Interviewer: The target is a LysR substrate-binding domain-containing protein from Vibrio parahaemolyticus: MLRIFELRSTTFLAWGPTTLNRLVNGDIDLGINYSLNNVPKEISRRYLANDHFQIFAREGHPLTKKIVTVQDIASFPIVSAIVPDWNEKKPRIIQLDQSQTLGFNVAFRSESIASLLEITATSDVLFPTSMYLLQNHHPRLSKLTLAESIVETLVSESQEIELYMHYRNRSNPMFKWLLSIINELFEYDFPQD

The starting minibinder has 63 residues: SKRREVDLEEMVEISIKIVEAIKKEYGNDGLEAPISIGGEDFEAKNAQEALDILREQLEKIRS

Co-folded model of the target and the binder:
Amino acid sequence: MLRIFELRSTTFLAWGPTTLNRLVNGDIDLGINYSLNNVPKEISRRYLANDHFQIFAREGHPLTKKIVTVQDIASFPIVSAIVPDWNEKKPRIIQLDQSQTLGFNVAFRSESIASLLEITATSDVLFPTSMYLLQNHHPRLSKLTLAESIVETLVSESQEIELYMHYRNRSNPMFKWLLSIINELFEYDFPQD
Amino acid sequence: SKRREVDLEEMVEISIKIVEAIKKEYGNDGLEAPISIGGEDFEAKNAQEALDILREQLEKIRS
């Protein structure tokens, strides 16, 4: 008789409270998600990485041929996703205009990713988004090349990706082994003294 | 810096390695995984289904 080890699901990047509810209910054993609010005490969390924030525009957009500056971003309308559990926060692109002197125009926000992709593909709007939503899989969009100072600002303000696990699994050898694998795959370079 | 930055392609590559390790150590039934990529949701009932989904998504990202 073959003994099959049961592992309830892994969620790699899930929207909203689903990850925490599934962990509490025992529907999954491990979650990888953007940092969540109001994490129950029985759920442990650990840092893994930061997202790769990008700005997309239509193929052939005026900004596709240059290194994009903060002034360039201010020259075009911005569209942004609404993600229920994340959208208590301002769009991250606003952090480039903290004093509000550039006048960034967030012209449209939507829960419909399909609508955002279509608007971006058919107009001159800019679509700042994370790696989760749109990365090189839409043939009508181009990723903009951002000035180094913008990249540094957006990385420092980027959303953290964290691992979530129910505390009941803390002593389970399978989860200890799995965490060691995950840690190796996400390993940081540590500075020498 | 001390920050680990990843993009979607790298996250999918890492996820494939995680599922491969689980399948090798605990077999095909060692995993059941809800997967959410690029606004699409998938349900993998086992490790091989998870790998098939992740590999297909990786090809889409790279194309």

Where do they meet?

Designer: The binder's opening loop runs along target Ala49 to His52. Its first helix covers target Met131 and Tyr132 and a largely hydrophobic helical face from Met174 to Phe186, while its strand meets target Ser9. All structures and binding effects here come from computation rather than measurement.

Interviewer: Take the binder with glutamine in place of Arg4, leucine in place of Val6, glutamine in place of Glu9 and glycine in place of Glu25.

Designer: Arg4 and Val6 form backbone hydrogen bonds with target Asn50, Glu25 rests on target Trp177, and Glu9 has no steady partner. The predicted effect is strongly negative. No reliable binding arrangement emerges, and no single mutation can be blamed.

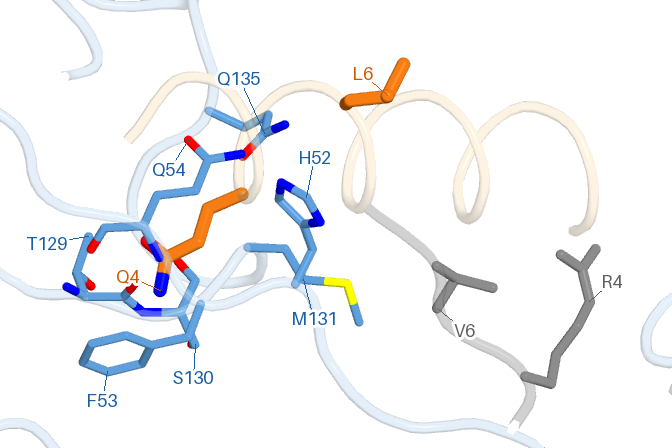
Gln4 and Leu6 overlaid on the earlier pose near target His52 and Met131, with old side chains gray, new ones orange and target residues blue. Here and below, any dashes link polar atoms that lie close in one sampled model; the description keeps to bonds found in a majority of the models.

Interviewer: What about lysine in place of Arg3, aspartate in place of Glu9, serine in place of Asp29 and glutamate in place of Lys60?

Designer: Arg3 lies against target Val155 and Ser156; the others make glancing contact at most. This mutant has a large negative predicted effect. The binder shifts, Lys3 moves to target Tyr47, and Asp9 hydrogen-bonds to target His137. These new contacts apparently fail to compensate for the rearrangement.

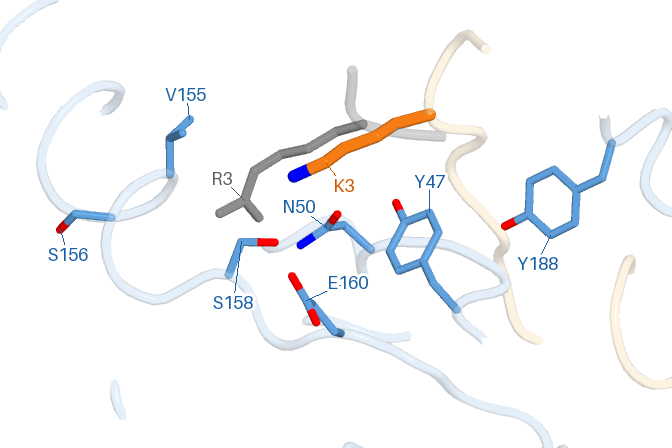
Lysine in place of Arg3, with target Tyr47, Val155 and Ser156.

Interviewer: And histidine in place of Arg4, alone?

Designer: Besides pairing with Asn50, Arg4 touches target Tyr47, Ala49 and Phe186. The predicted effect is sharply negative, leaving no dependable pose. A short ring may be unable to replace arginine's long, flexible, charged side chain.

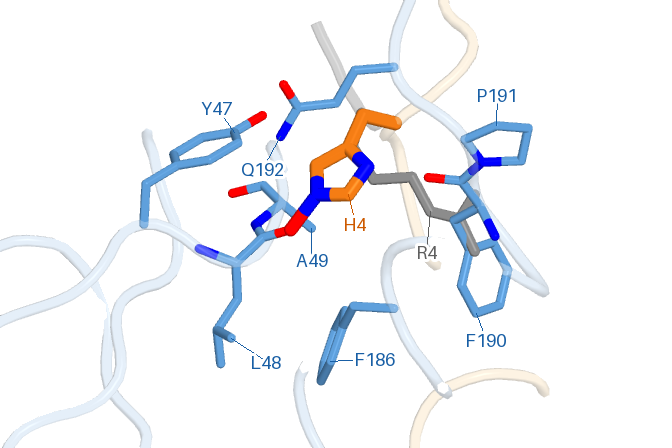
Histidine in place of Arg4, with target Tyr47, Ala49 and Phe186.

Interviewer: Suppose we put methionine in place of Arg3, phenylalanine in place of Leu8, serine in place of Val19 and glutamate in place of Leu31.

Designer: Arg3 meets target Val155, and Leu8 nestles against target Met131, Tyr132 and Gln135. Val19 grazes target Phe12; Leu31 has no regular contact. Together they have a strongly negative predicted effect, and placement becomes uncertain. Crowding at position 8 is one possibility among several.

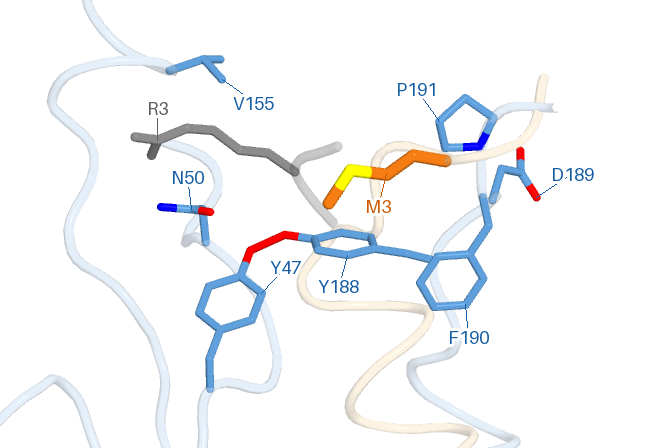
Methionine in place of Arg3, overlaid on the earlier pose near target Tyr47 and Val155.

Interviewer: How does lysine in place of Glu9 fare?

Designer: Glu9 makes no lasting target contact, yet the predicted effect is negative. Lys9 finds no partner either, but the binder moves, losing its contacts from Arg3 to target Ser156 and Arg4 to target Tyr47. Why it moves is unclear.

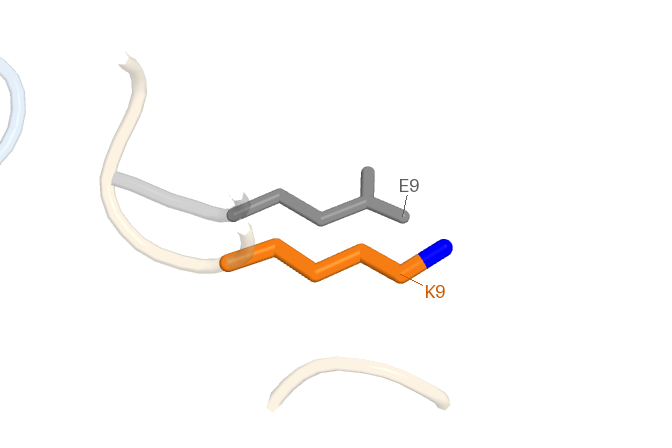
Lysine in place of Glu9, with no target residue close enough to draw.

Interviewer: Consider tyrosine in place of Glu9, glutamate in place of Lys17, and proline in place of both Ile22 and Gly39.

Designer: Lys17 touches target Leu185, and Ile22 target Trp177 and Leu178. Gly39 skims the surface, and Glu9 is free. The predicted effect is heavily negative, with no convincing complex. Proline could disrupt the helix at position 22, though that mutation isn't isolated.

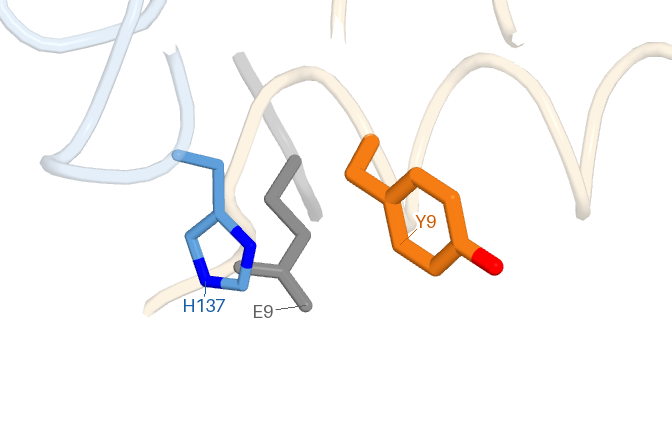
Tyrosine in place of Glu9, with target His137.

Interviewer: What does glycine in place of Leu31 do?

Designer: Leu31 has no consistent hold on the target. Still, the predicted effect is plainly negative. Gly31 brushes target Leu7, while binder Val6 and Asp7 lose target His52. Perhaps a floppier loop unsettles the binder.

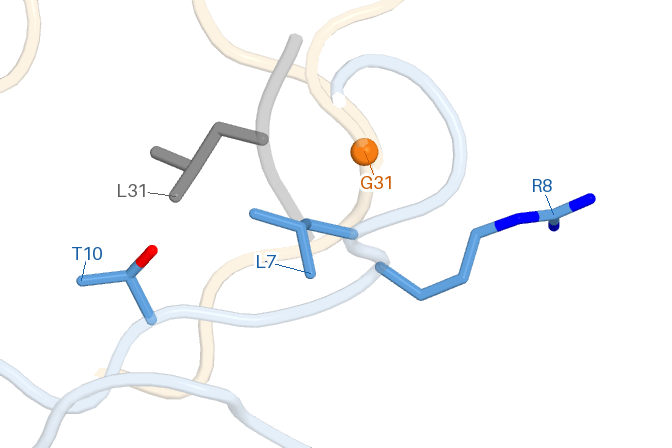
Glycine in place of Leu31, with target Leu7, Arg8 and Thr10.

Interviewer: And glutamine in place of Ile37?

Designer: This strand residue has no steady target partner, and the predicted effect is about neutral. Gln37 gains none, and a shift costs contacts with target Ser156 and His52 without evident penalty. The template stays unchanged.

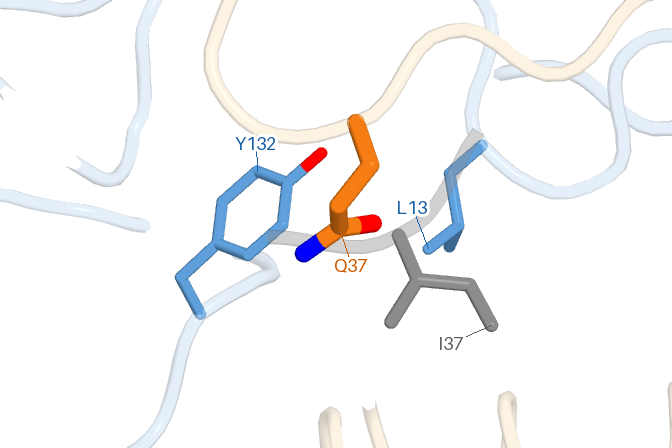
Glutamine in place of Ile37, with target Leu13 and Tyr132.

Interviewer: What about methionine in place of Leu8?

Designer: Leu8 sits against target Met131, Tyr132 and Gln135. The predicted effect is strongly negative, and no trustworthy pose remains. Both residues are hydrophobic, so leucine's compact, branched shape probably matters.

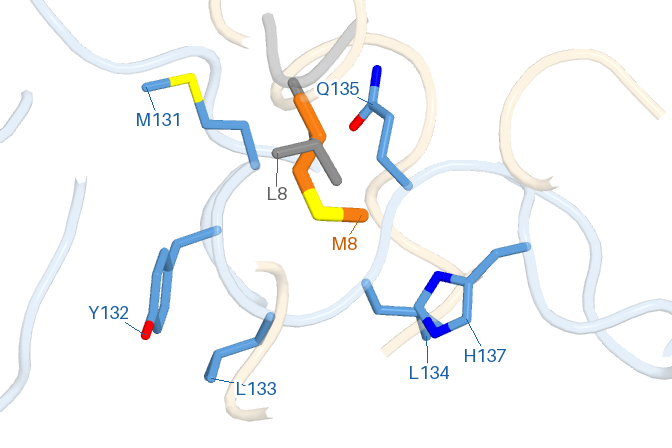
Methionine in place of Leu8, overlaid on the earlier pose near target Met131, Tyr132 and Gln135.

Interviewer: And tyrosine in place of Pro34?

Designer: Pro34 touches target Thr11 and Ile28. Here the predicted effect is positive, and this mutant becomes the template. The binder repositions, with Tyr34 lying against target Arg22 and Ile28 and forming backbone hydrogen bonds with target Ile4, Phe5 and Glu6. Tyrosine supplies a broad ring and the backbone NH that proline lacks, and both plausibly help.

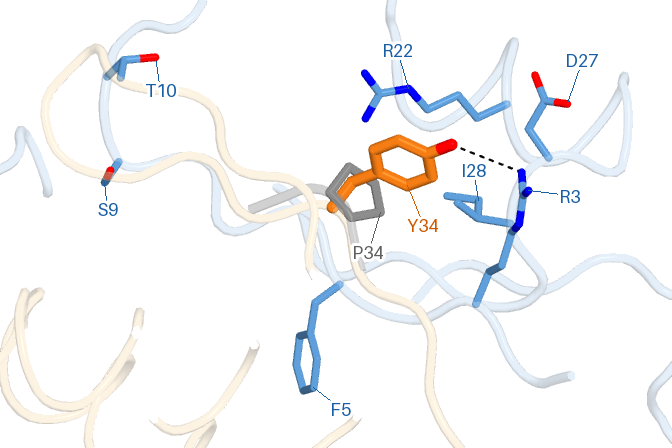
Tyrosine in place of Pro34, with target Phe5, Arg22 and Ile28.

Interviewer: What happens with arginine in place of Glu25?

Designer: Glu25 leans on target Trp177. The predicted effect is essentially neutral, so the template keeps glutamate. Arg25 covers the same ring, suggesting that charge matters little there.

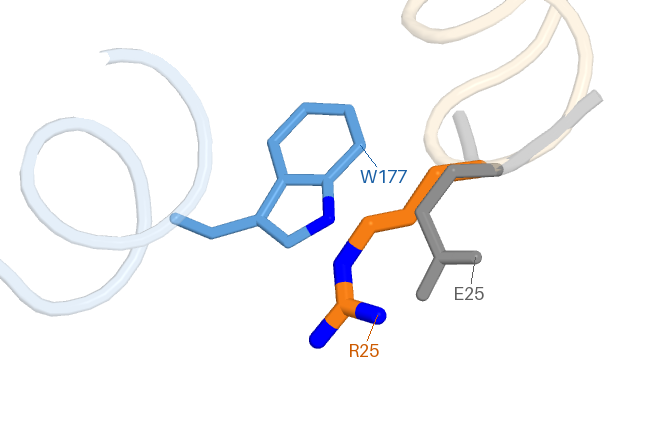
Arginine in place of Glu25, with target Trp177.

Interviewer: Take tyrosine in place of Asp7, leucine in place of Glu9, glutamine in place of Met11 and aspartate in place of Ser63.

Designer: In this template, Asp7 and Glu9 hydrogen-bond to target Asn136 and His137 respectively. Met11 contacts target Ile161 and Phe186, and Ser63 grazes His137. A large negative effect is predicted, without a credible pose. Losing polar partners and hydrophobic packing together may explain it.

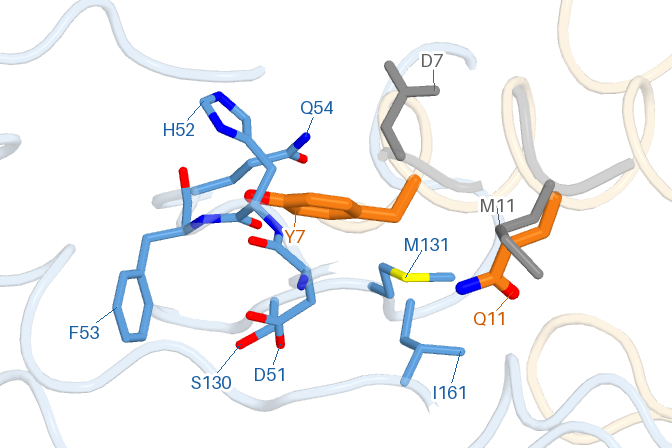
Gln11 and Tyr7 overlaid on the earlier pose near target His52, Met131 and Ile161.

Interviewer: How about tryptophan in place of Arg4, lysine in place of Ile14, valine in place of Ile35 and glutamine in place of Ser36?

Designer: Arg4 contacts target Asn50 and Phe190, and Ile14 target Leu185 and Phe186. Ile35 skims target Phe5, while Ser36 pairs backbones with target Leu7. The predicted effect is very negative. Trp4 keeps Asn50 but loses Phe190, Gln36 loses the pairing, and Lys14 hydrogen-bonds to Leu185's backbone. A charge beside Phe186 may also be costly.

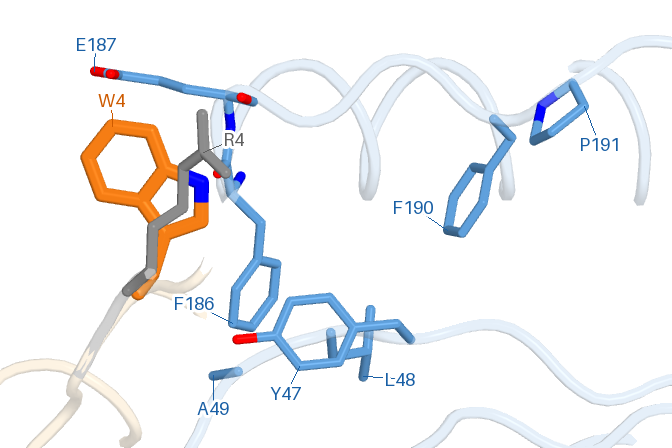
Tryptophan in place of Arg4, with target Tyr47, Phe186 and Phe190.

Interviewer: Consider glutamine in place of both Glu5 and Glu32, arginine in place of Glu25 and proline in place of Lys60.

Designer: Glu5 touches target His52, and Glu25 target Trp177. Glu32 binds the target's first few residues, including a salt bridge to its Arg3, and Lys60 grazes target His137. The combination has a positive predicted effect and becomes the template. In a shifted pose, Gln5 reaches target Asp51's backbone and Val155, Gln32 pairs with target Leu7, and Arg25 keeps Trp177. Pro60 has no steady partner, and Tyr34 loses backbone bonds. The new fit may suit the site better, but no one mutation earns the credit.

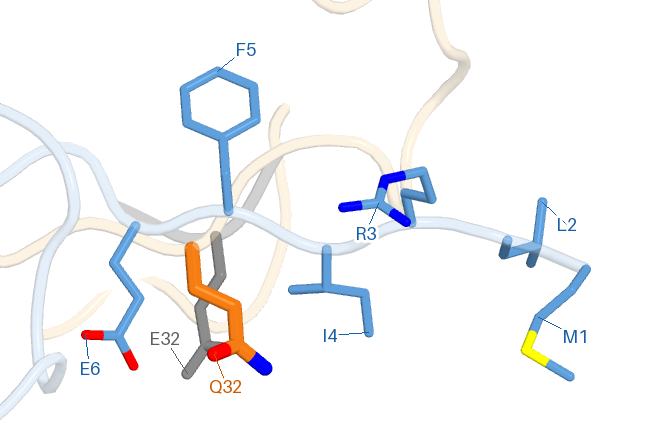
Glutamine in place of Glu32, with target Met1 through Glu6.

Interviewer: What about tryptophan in place of Arg3, glutamate in place of Arg4, lysine in place of Glu10 and isoleucine in place of Leu54?

Designer: Arg3 touches target Val155, and Arg4 target Asn50 and Phe190; the other two lack stable contacts. The predicted effect is strongly negative, with no well-defined placement. Losing both arginines probably weakens the loop's hold.

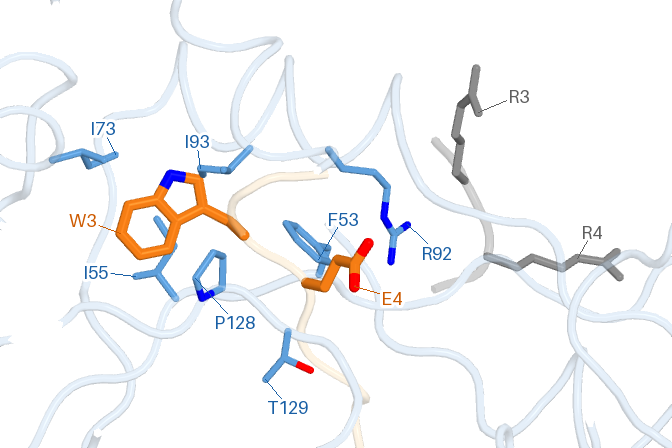
Glu4 and Trp3 overlaid on the earlier pose, with target Phe53, Arg92 and Pro128.

Interviewer: And arginine in place of Ile22, threonine in place of Tyr34, aspartate in place of Gly38 and serine in place of Glu56?

Designer: Ile22 contacts target Trp177 and Leu178, and Tyr34 target Arg22 and Ile28. Gly38 brushes target Met131, while Glu56 has no partner. For this mutant the predicted effect is severely negative. The binder moves, and none of the new residues holds the target, likely reflecting the loss of two packing surfaces.

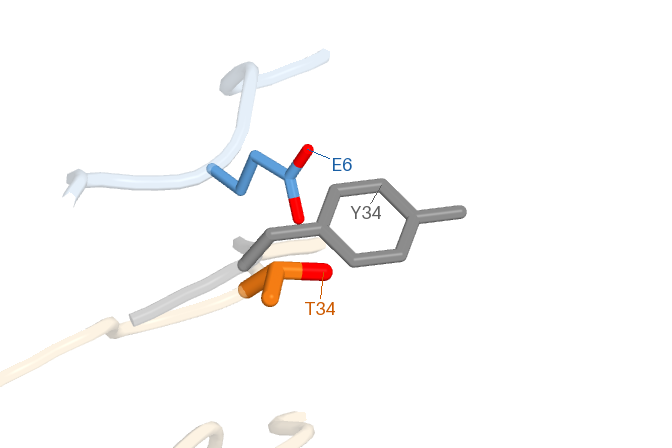
Threonine in place of Tyr34 near target Glu6, with the old binder overlaid on the new pose.

Interviewer: Which design comes out best?

Designer: The one carrying Gln5, Arg25, Gln32, Tyr34 and Pro60, predicted to be far better than the start, with a confidently modelled interface: SKRRQVDLEEMVEISIKIVEAIKKRYGNDGLQAYISIGGEDFEAKNAQEALDILREQLEPIRS

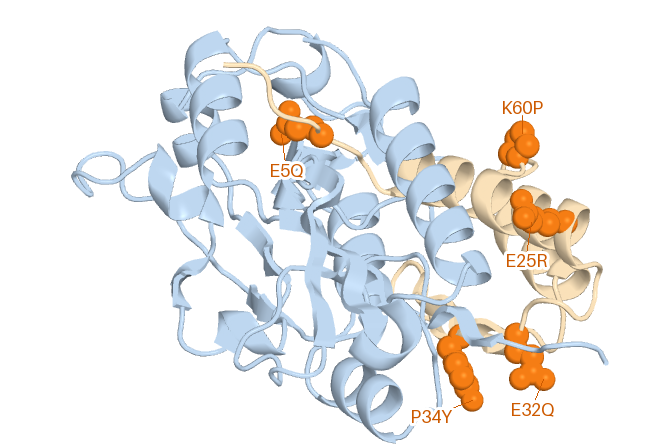
The final complex, target pale blue and binder pale orange, with changed side chains as orange spheres.

Interviewer: So what does this target want?

Designer: The predictions favor a loop pairing backbones with target Asn50 and His52, with arginine at binder position 4 and a small hydrophobic residue at 6. They favor leucine at 8 against target Met131 and Tyr132, and hydrophobic residues at 11, 14, 18 and 22 along the target's Trp177 to Phe186 face. Position 25 accepts glutamate or arginine. On the strand, they favor tyrosine at 34 against target Arg22 and Ile28, with backbone pairing nearby.

They disfavor histidine at 4, methionine at 8, lysine at 9 and glycine at 31, even though the last two replace residues that began without steady contacts. Proline or charge among the helix's hydrophobic contacts also looks risky, although that evidence comes only from combined mutations.